# Design review: a nanobody against a Falsirhodobacter DUF982 protein

The surface covered by this nanobody, on a DUF982 domain-containing protein from Falsirhodobacter, had two parts: a helical face with a hydrophobic centre and charged borders, and a C-terminal loop rich in nonpolar side chains. The structures and binding outcomes described here were all computed rather than measured.

Target sequence: MSAWIKPIVFDHGPAGTAVSYESTDDALAALNGDWPTRSGRDYLSAKSMCEAAVKGRECHSRARDAFLFAAEEVGLFPRF

Starting nanobody: EVQLVESGGGLVQAGGSLRLSCVASGITISNSPMAWYRQPPGNERDWVATIGLLRTKYADSVKGRFTVSRDNAKNTLYLQMNSLEPEDTATYYCWDDRTGIWGQGTLVTVSS

Co-folded model of the target and the binder:
């Protein structure tokens, strides 16, 4: 089970929509999907950490932490 | 009730220093990822720094000038701001990842 105790909800500014991530699987799907960068340092770290956590080789809370850094790297900030 | 209360803001001349405090109550912050954000007047909120589980990261615009730290005994997150520039003028907010709670903000004004 990759569900996080608390979701991360991002606000994408006035033109964007709020996006909620509730699990490492959600985060990994976003990183593999239409993520704004493929070469960001924090993107690559988050992808590696989330993959490891899904395979049971890393703690899900650490994968969540890495995903937060990847979001910050591309200007996604926690909702007010 | 859970609260984050920022303090330490004020008016400072360019090149000056300030230390901001974010005092948490109703929760213990010792193992929580926490961050500082800022909102310049009339602009969107920008990320400043995050103290995470594994490492601490800074926005490029503040790297080398700002330092985030935590005093677990005082349940307080700090932001030490050195070499302040007019572009650093903003309301500064702390944020706690585990609760999703924001502080109310403290205004920093840097005059030239």
């Amino acid at each position: 089970m990759s569900a996080w105790i608390k979701p991360i909800v991002f606000d994408h500014g006035p033109a964007g929509t709020a996006v909620s991530y509730e699990s490492t699987d959600d985060a990994l799907a976003a990183l593999n999907g239409d993520w704004p960068t493929r070469s960001g340092r924090d993107y690559l770290s988050a992808k590696s950490m989330c993959e490891a956590a899904v395979k049971g080789r890393e703690c899900h809370s650490r994968a969540r932490d890495a995903f937060l850094f990847a979001a910050e790297e591309v200007g996604l900030f926690p909702r007010f | 009730e859970v609260q984050l209360v920022e303090s330490g803001g004020g008016l400072v001349q360019a090149g000056g220093s300030l230390r901001l405090s974010c005092v948490a109550s109703g929760i213990t912050i010792s193992n929580s990822p926490m961050a500082w954000y800022r909102q310049p007047p009339g602009n969107e909120r920008d990320w400043v720094a995050t103290i995470g589980l594994l490492r601490t990261k800074y926005a490029d615009s503040v790297k080398g000038r700002f330092t985030v730290s935590r005093d677990n005994a005082k349940n307080t997150l700090y932001l030490q701001m050195n070499s302040l520039e007019p572009e650093d003028t903003a309301t500064y907010y702390c944020w706690d990842d585990r609760t999703g709670i924001w502080g109310q903000g403290t205004l920093v004004t840097v005059s030239s």

Residues are numbered sequentially along each chain, not by an antibody scheme. At the start, the binder's CDR2 lay along the helical face, CDR3 reached target Arg64, Leu68 and Pro78, and framework side chains covered the target's tail from Phe77 to Phe80.

## The CDR loops along the helix

The first variant was N31R/D97S/R98E. Binder Asn31 had no consistent partner, Asp97 formed a salt bridge with target Arg64, and Arg98 grazed target Lys6. Compared with the starting design, the variant showed a gain in predicted affinity and became the running best. Ser97 hydrogen-bonded to Arg64 and Glu98 took over the salt bridge, while Arg31 made no lasting contact. Removing a positive charge near Lys6 and Arg64 may have helped, but no mutation was tested alone.

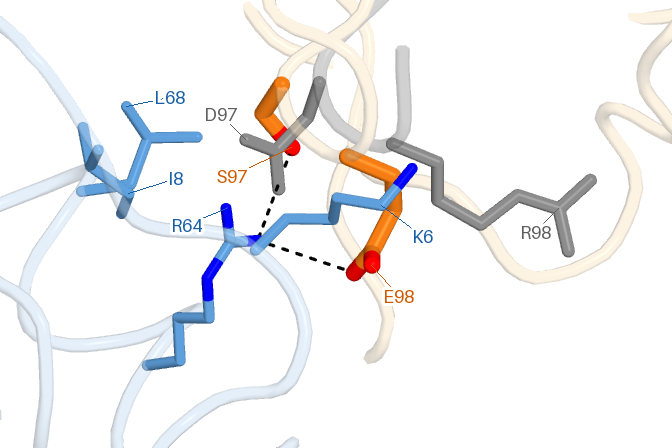
D97S and R98E near target Lys6 and Arg64, with old side chains gray, new ones orange and target residues blue. Here and below, any dashes link polar atoms that lie close in one sampled model; the discussion ignores those that don't recur across predictions.

L53E replaced a CDR2 leucine that rested against target Ser61, Arg62 and Asp65 and made a backbone hydrogen bond to Asp65. Following this mutation, the binder was predicted to bind far more tightly, and Glu53 was carried forward. The glutamate had no stable contact, but its neighbours shifted: binder Pro33 reached target Leu68, and binder Leu54 moved from target Arg62 to Asp65 and Ala66. The binder's Glu98 salt bridge was lost. A polar residue plausibly suited this charged patch better, though the contacts did not explain so large a gain.

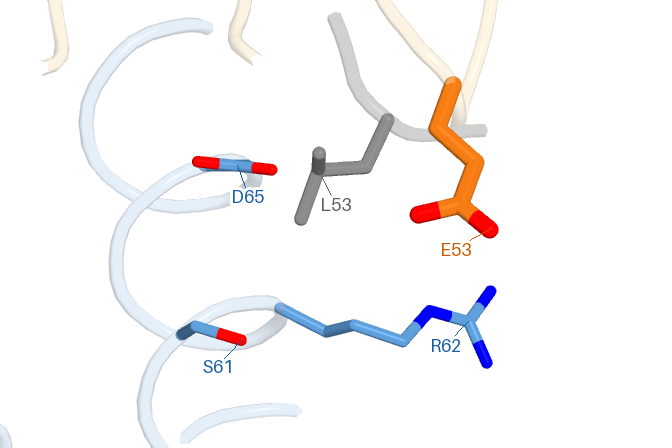
L53E beside target Ser61, Arg62 and Asp65.

P33A/E53V/S97D changed the binder's proline against target Asp65 and Leu68, its unpaired Glu53, and the serine with a backbone hydrogen bond to target Arg64. Predicted affinity fell sharply, and the variant was dropped. It could not be placed reliably on the target. Loss of proline's rigidity or a return to hydrophobic character at position 53 could have contributed.

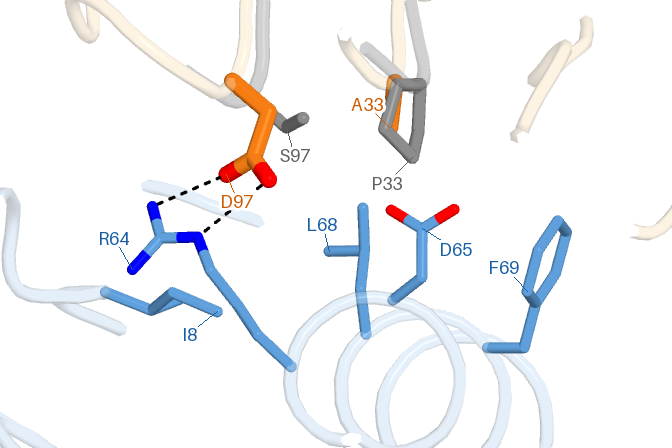
S97D and P33A with target Arg64, Asp65, Leu68 and Phe69.

## CDR2 around target Phe69 and Asp42

G52M added a side chain where the binder's glycine only brushed target Phe69. Modelled binding worsened greatly, so Gly52 stayed. The methionine lay against target Asp65, Leu68 and Phe69, but binder Pro33 lost Leu68 and binder Leu54 lost Asp65 and Ala66. The added bulk probably displaced its neighbours from the helix.

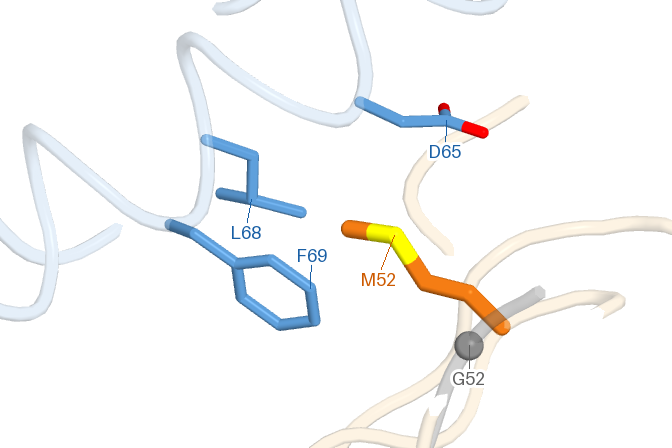
G52M with target Asp65, Leu68 and Phe69.

R55L removed a binder arginine that paired with target Asp42 and leaned on Phe69 and the like-charged Arg41. Relative to the running best, this variant showed a loss of predicted affinity and was set aside. Leu55 kept only the Phe69 contact, and binder Leu54 came away from target Asp65, Ala66 and Phe69. The salt bridge apparently outweighed any repulsion from Arg41.

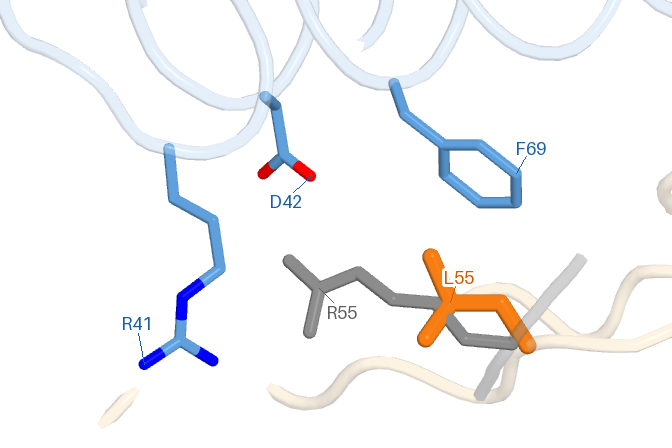
R55L near target Arg41, Asp42 and Phe69.

G52L/R55K/W95Y altered the same two CDR2 positions together with binder Trp95, which sat against target Leu68 and Pro78. The resulting binder was expected to bind far less tightly and was not kept. No dependable complex emerged. Crowding at position 52 would fit the G52M result, although the other two mutations may also have mattered.

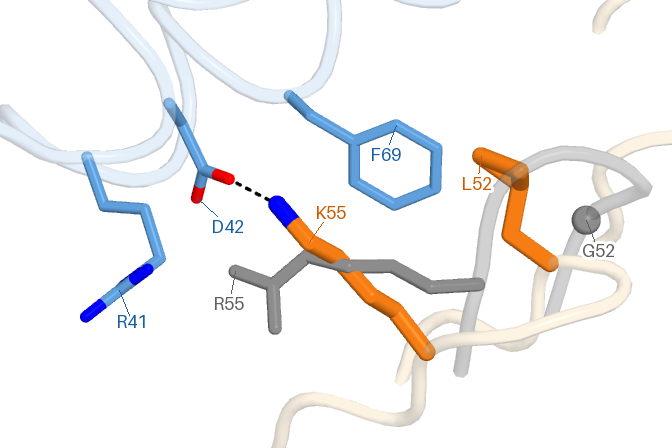
R55K and G52L with target Arg41, Asp42 and Phe69.

K57E reversed the charge of a binder lysine that formed salt bridges with target Asp42 and Glu72, touched Phe69 and hydrogen-bonded to its backbone. Computed affinity fell steeply, leaving the running best unchanged. Glu57 still touched Phe69 but sat close to Asp42, and binder Pro33 lost its hold on target Asp65 and Leu68. Repulsion between the acidic side chains was the likely cause.

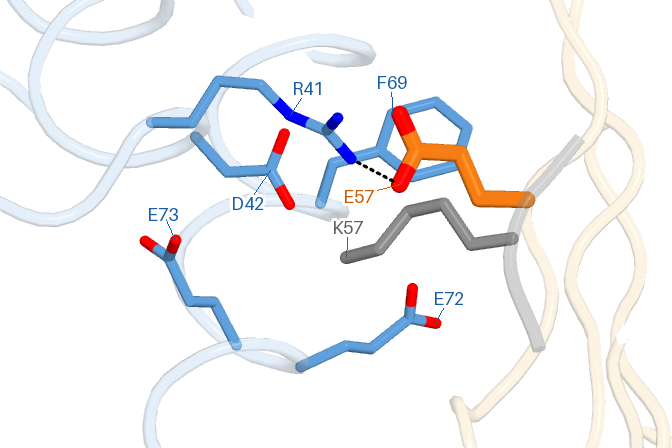
K57E among target Asp42, Phe69 and Glu72.

R55K/S97Y changed the binder's partners for target Asp42 and Arg64, respectively. Predicted binding worsened markedly, and both mutations were discarded. The binding arrangement was too uncertain to read. Lysine retains the charge but lacks arginine's reach, and tyrosine is much bulkier than serine, so either could have been responsible.

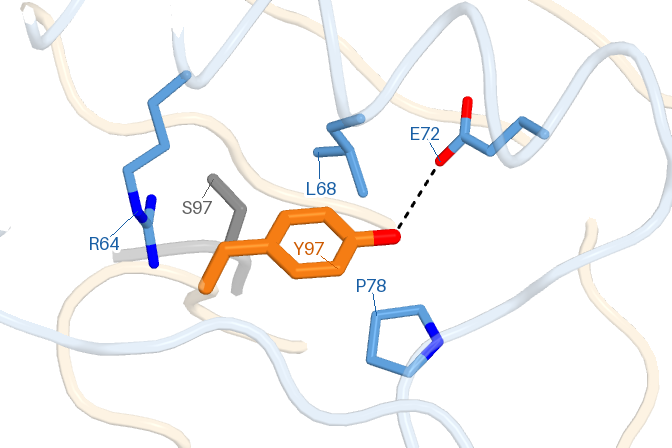
S97Y with target Arg64, Leu68, Glu72 and Pro78.

## The contacts with target Glu72

T50E replaced a binder threonine that touched target Phe69 and Glu72 and hydrogen-bonded to the latter. Against the running best, the variant showed a large loss of predicted affinity and was dropped. It had no trustworthy placement, but a carboxylate so close to Glu72 would probably have been repelled.

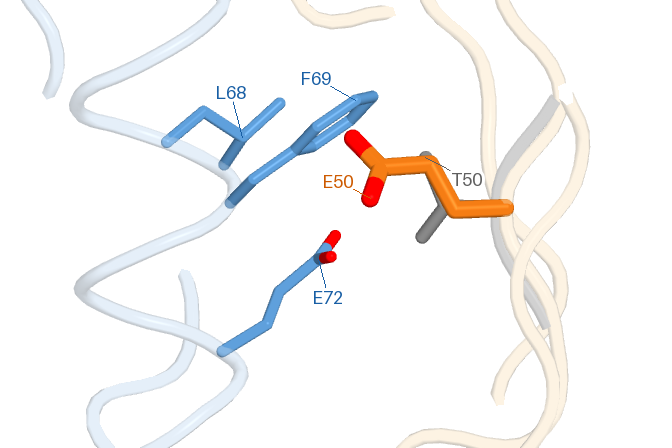
T50E laid onto the earlier design's pose, with target Leu68, Phe69 and Glu72.

T50R put a positive charge in place of that same threonine. This binder was predicted to bind much less tightly, so Thr50 remained. Arg50 formed a salt bridge with target Glu72 and touched Leu68 and Phe69, yet binder Pro33 and Leu54 lost the same contacts as with G52M. Since both charges fared badly, the site seemed to have little room for a long side chain, even a complementary one.

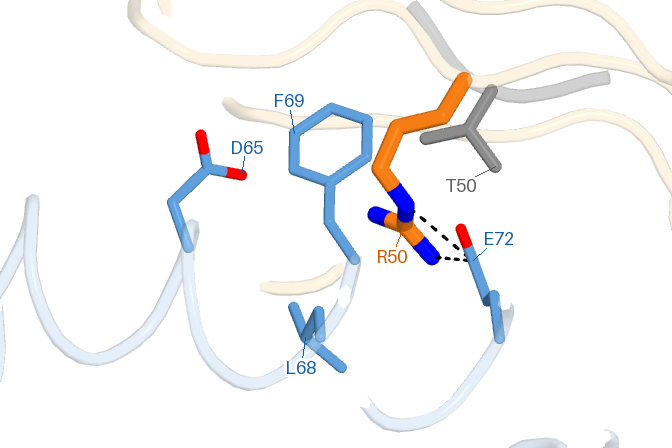
T50R with target Asp65, Leu68, Phe69 and Glu72.

K57T/G100D exchanged the binder lysine bridging target Asp42 and Glu72, along with a CDR3 glycine that had no regular partner. Predicted affinity rose, and this variant became the running best. Thr57 lay against target Phe69, and both it and binder Trp47 gained hydrogen bonds to Glu72, while binder Leu54 left target Asp65 and Ala66. Asp100 only skimmed target Lys6 and Arg79, though its charge may have suited them. Neither mutation could be credited alone, but position 57 evidently did not require a positive charge.

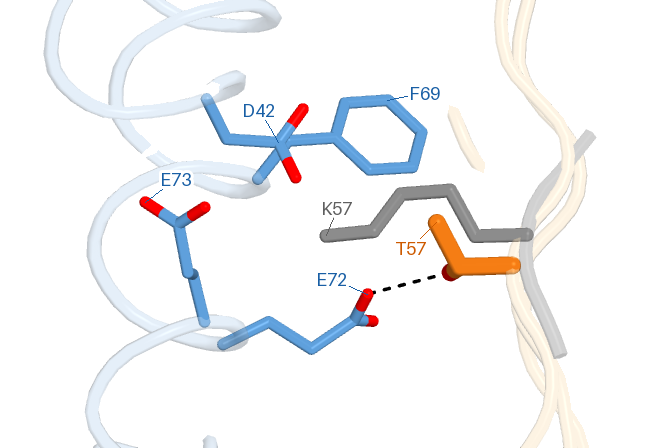
K57T near target Asp42, Phe69 and Glu72.

T50I/W95I replaced the binder threonine at target Phe69 and Glu72 and the tryptophan spanning target Leu68 and Pro78. Modelled binding worsened severely, and the variant was not retained. No reliable structure was obtained. Losing the hydroxyl that bonded to Glu72, the broad aromatic ring, or both could explain the result.

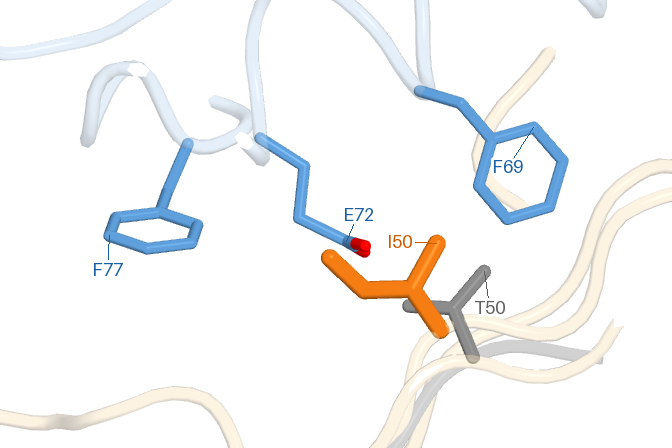
T50I laid onto the earlier design's pose, with target Phe69, Glu72 and Phe77.

## The charged rim

R55E reversed the charge of the binder arginine that paired with target Asp42 and touched Arg41 and Phe69. Compared with the running best, it brought a large loss of computed affinity and was rejected. Its contacts could not be established. The penalty exceeded that seen earlier for leucine, as might be expected if attraction to Asp42 had turned into repulsion.

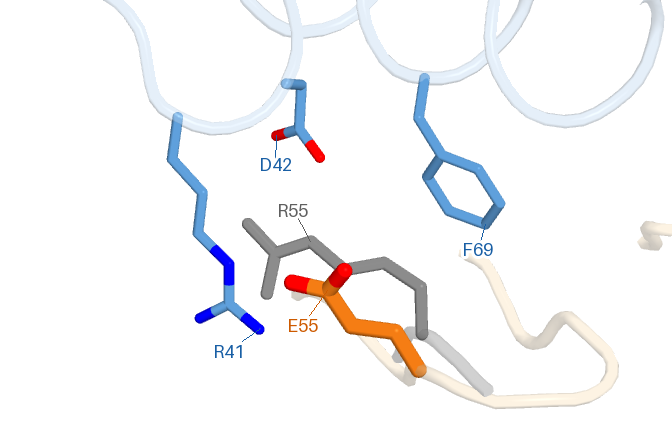
R55E laid onto the earlier design's pose, with target Arg41, Asp42 and Phe69.

E53W replaced the binder glutamate, which by this stage formed a salt bridge with target Arg62. Following the mutation, the binder was predicted to bind far more weakly, and Glu53 was kept. The complex was poorly defined, but the result agreed with L53E in suggesting that this patch favored an acid over a large hydrophobic group.

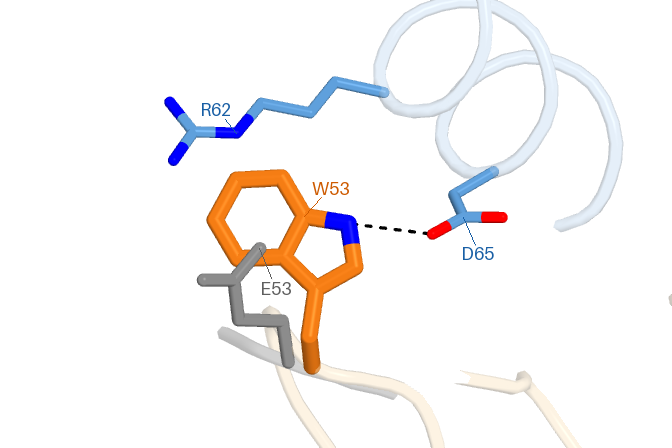
E53W beside target Arg62 and Asp65.

G52R/S97M enlarged the binder glycine next to target Phe69 and the serine bonded to target Arg64. Predicted affinity dropped a long way, and neither mutation was carried forward. No convincing binding mode appeared. Crowding was plausible, since every variant that enlarged Gly52 or Ser97 fared poorly, although Ser97 was never changed alone.

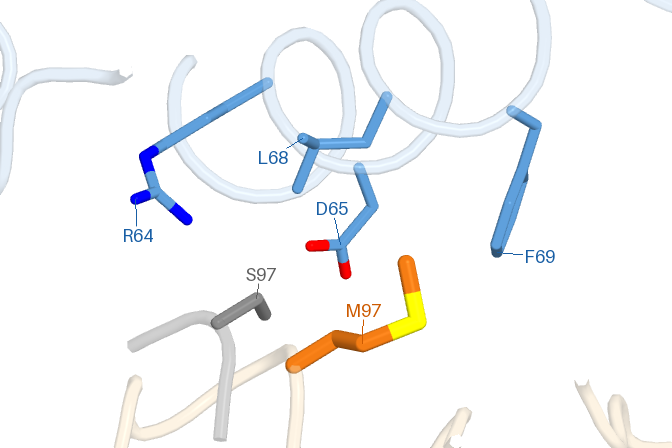
S97M with target Arg64, Asp65, Leu68 and Phe69.

S32D/T99D introduced acids where binder Ser32 lightly touched target Asp65 and binder Thr99 grazed target Lys6. Computed binding worsened greatly, so the running best stood. Asp32 had no persistent contact, and Asp99 still only grazed Lys6. Binder Glu98 regained its bridge to target Arg64, but binder Pro33 lost target Leu68 and Phe69, and binder Trp47 lost its hydrogen bond to target Glu72. Binder Glu53 also came close to Asp65, suggesting that too much negative charge had gathered there.

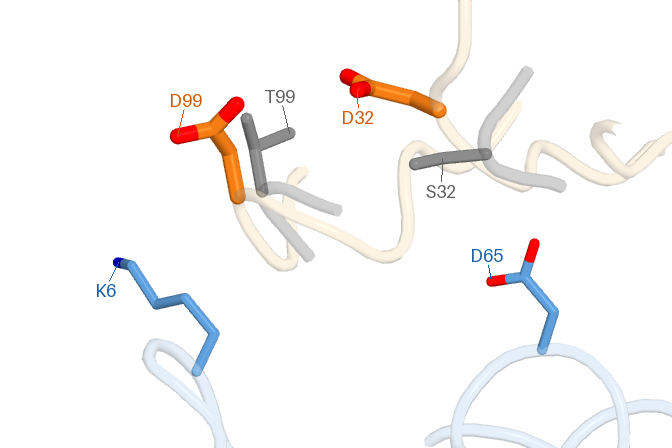
T99D and S32D with target Lys6 and Asp65.

S32F/T50S/R55I changed the binder serine near target Asp65, the threonine bonded to Glu72 and the arginine paired with Asp42. The variant showed a large loss of predicted affinity against the running best and was discarded. Its position on the target was unresolved. Removing the Asp42 salt bridge probably contributed, as with R55L, but the separate effects remained unknown.

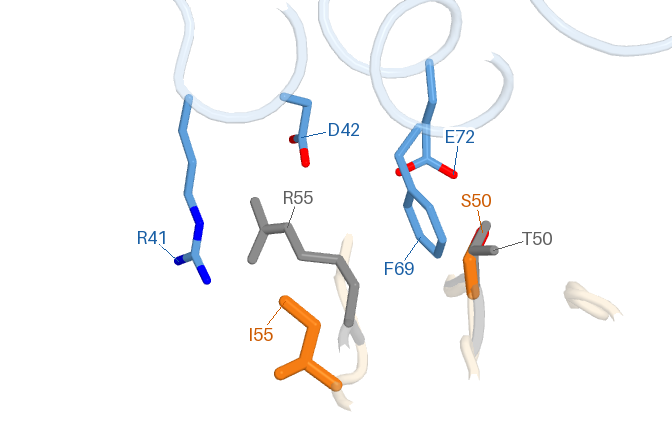
R55I and T50S laid onto the earlier design's pose, with target Arg41, Asp42, Phe69 and Glu72.

## The whole interface

The best design overall carried N31R/L53E/K57T/D97S/R98E/G100D and was predicted to bind far better than the starting nanobody, with a confidently modelled interface.

Final sequence: EVQLVESGGGLVQAGGSLRLSCVASGITISRSPMAWYRQPPGNERDWVATIGELRTTYADSVKGRFTVSRDNAKNTLYLQMNSLEPEDTATYYCWDSETDIWGQGTLVTVSS

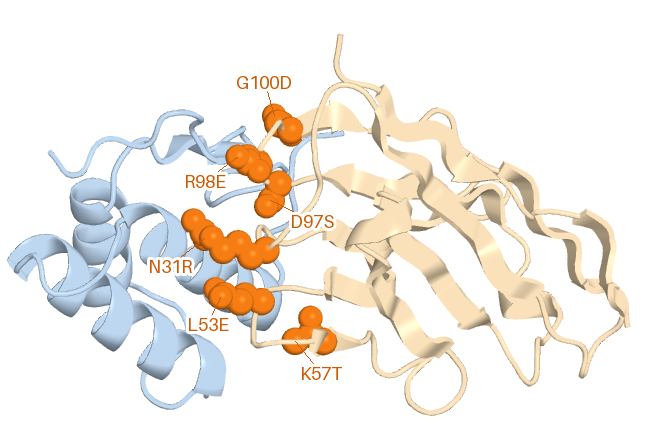
The final complex, with the target pale blue, the binder pale orange and side chains that differ from the start as orange spheres.

The predictions favored compact binder residues over the target's Leu68, Phe69 and Glu72: proline at 33, glycine at 52, and threonines at 50 and 57 that hydrogen-bonded to Glu72. At the rim, they favored complementary charges, with binder Arg55 facing target Asp42 and binder Glu53 facing target Arg62, alongside a small binder Ser97 at target Arg64. Binder Trp95 linked the helix to the target's tail, which was covered by the binder's Tyr37, Arg45, Trp47, Tyr93 and Trp102. The case for this largely aromatic set rested mainly on contacts, because the framework was never mutated and Trp95 was never changed alone.

The predictions disfavored acids at binder positions 50, 55 and 57, long side chains at 50 and 52, and large hydrophobic residues at 53. They also argued against adding a contact at the expense of its neighbours: new packing or a new salt bridge did not pay off when binder Pro33 was drawn away from target Leu68.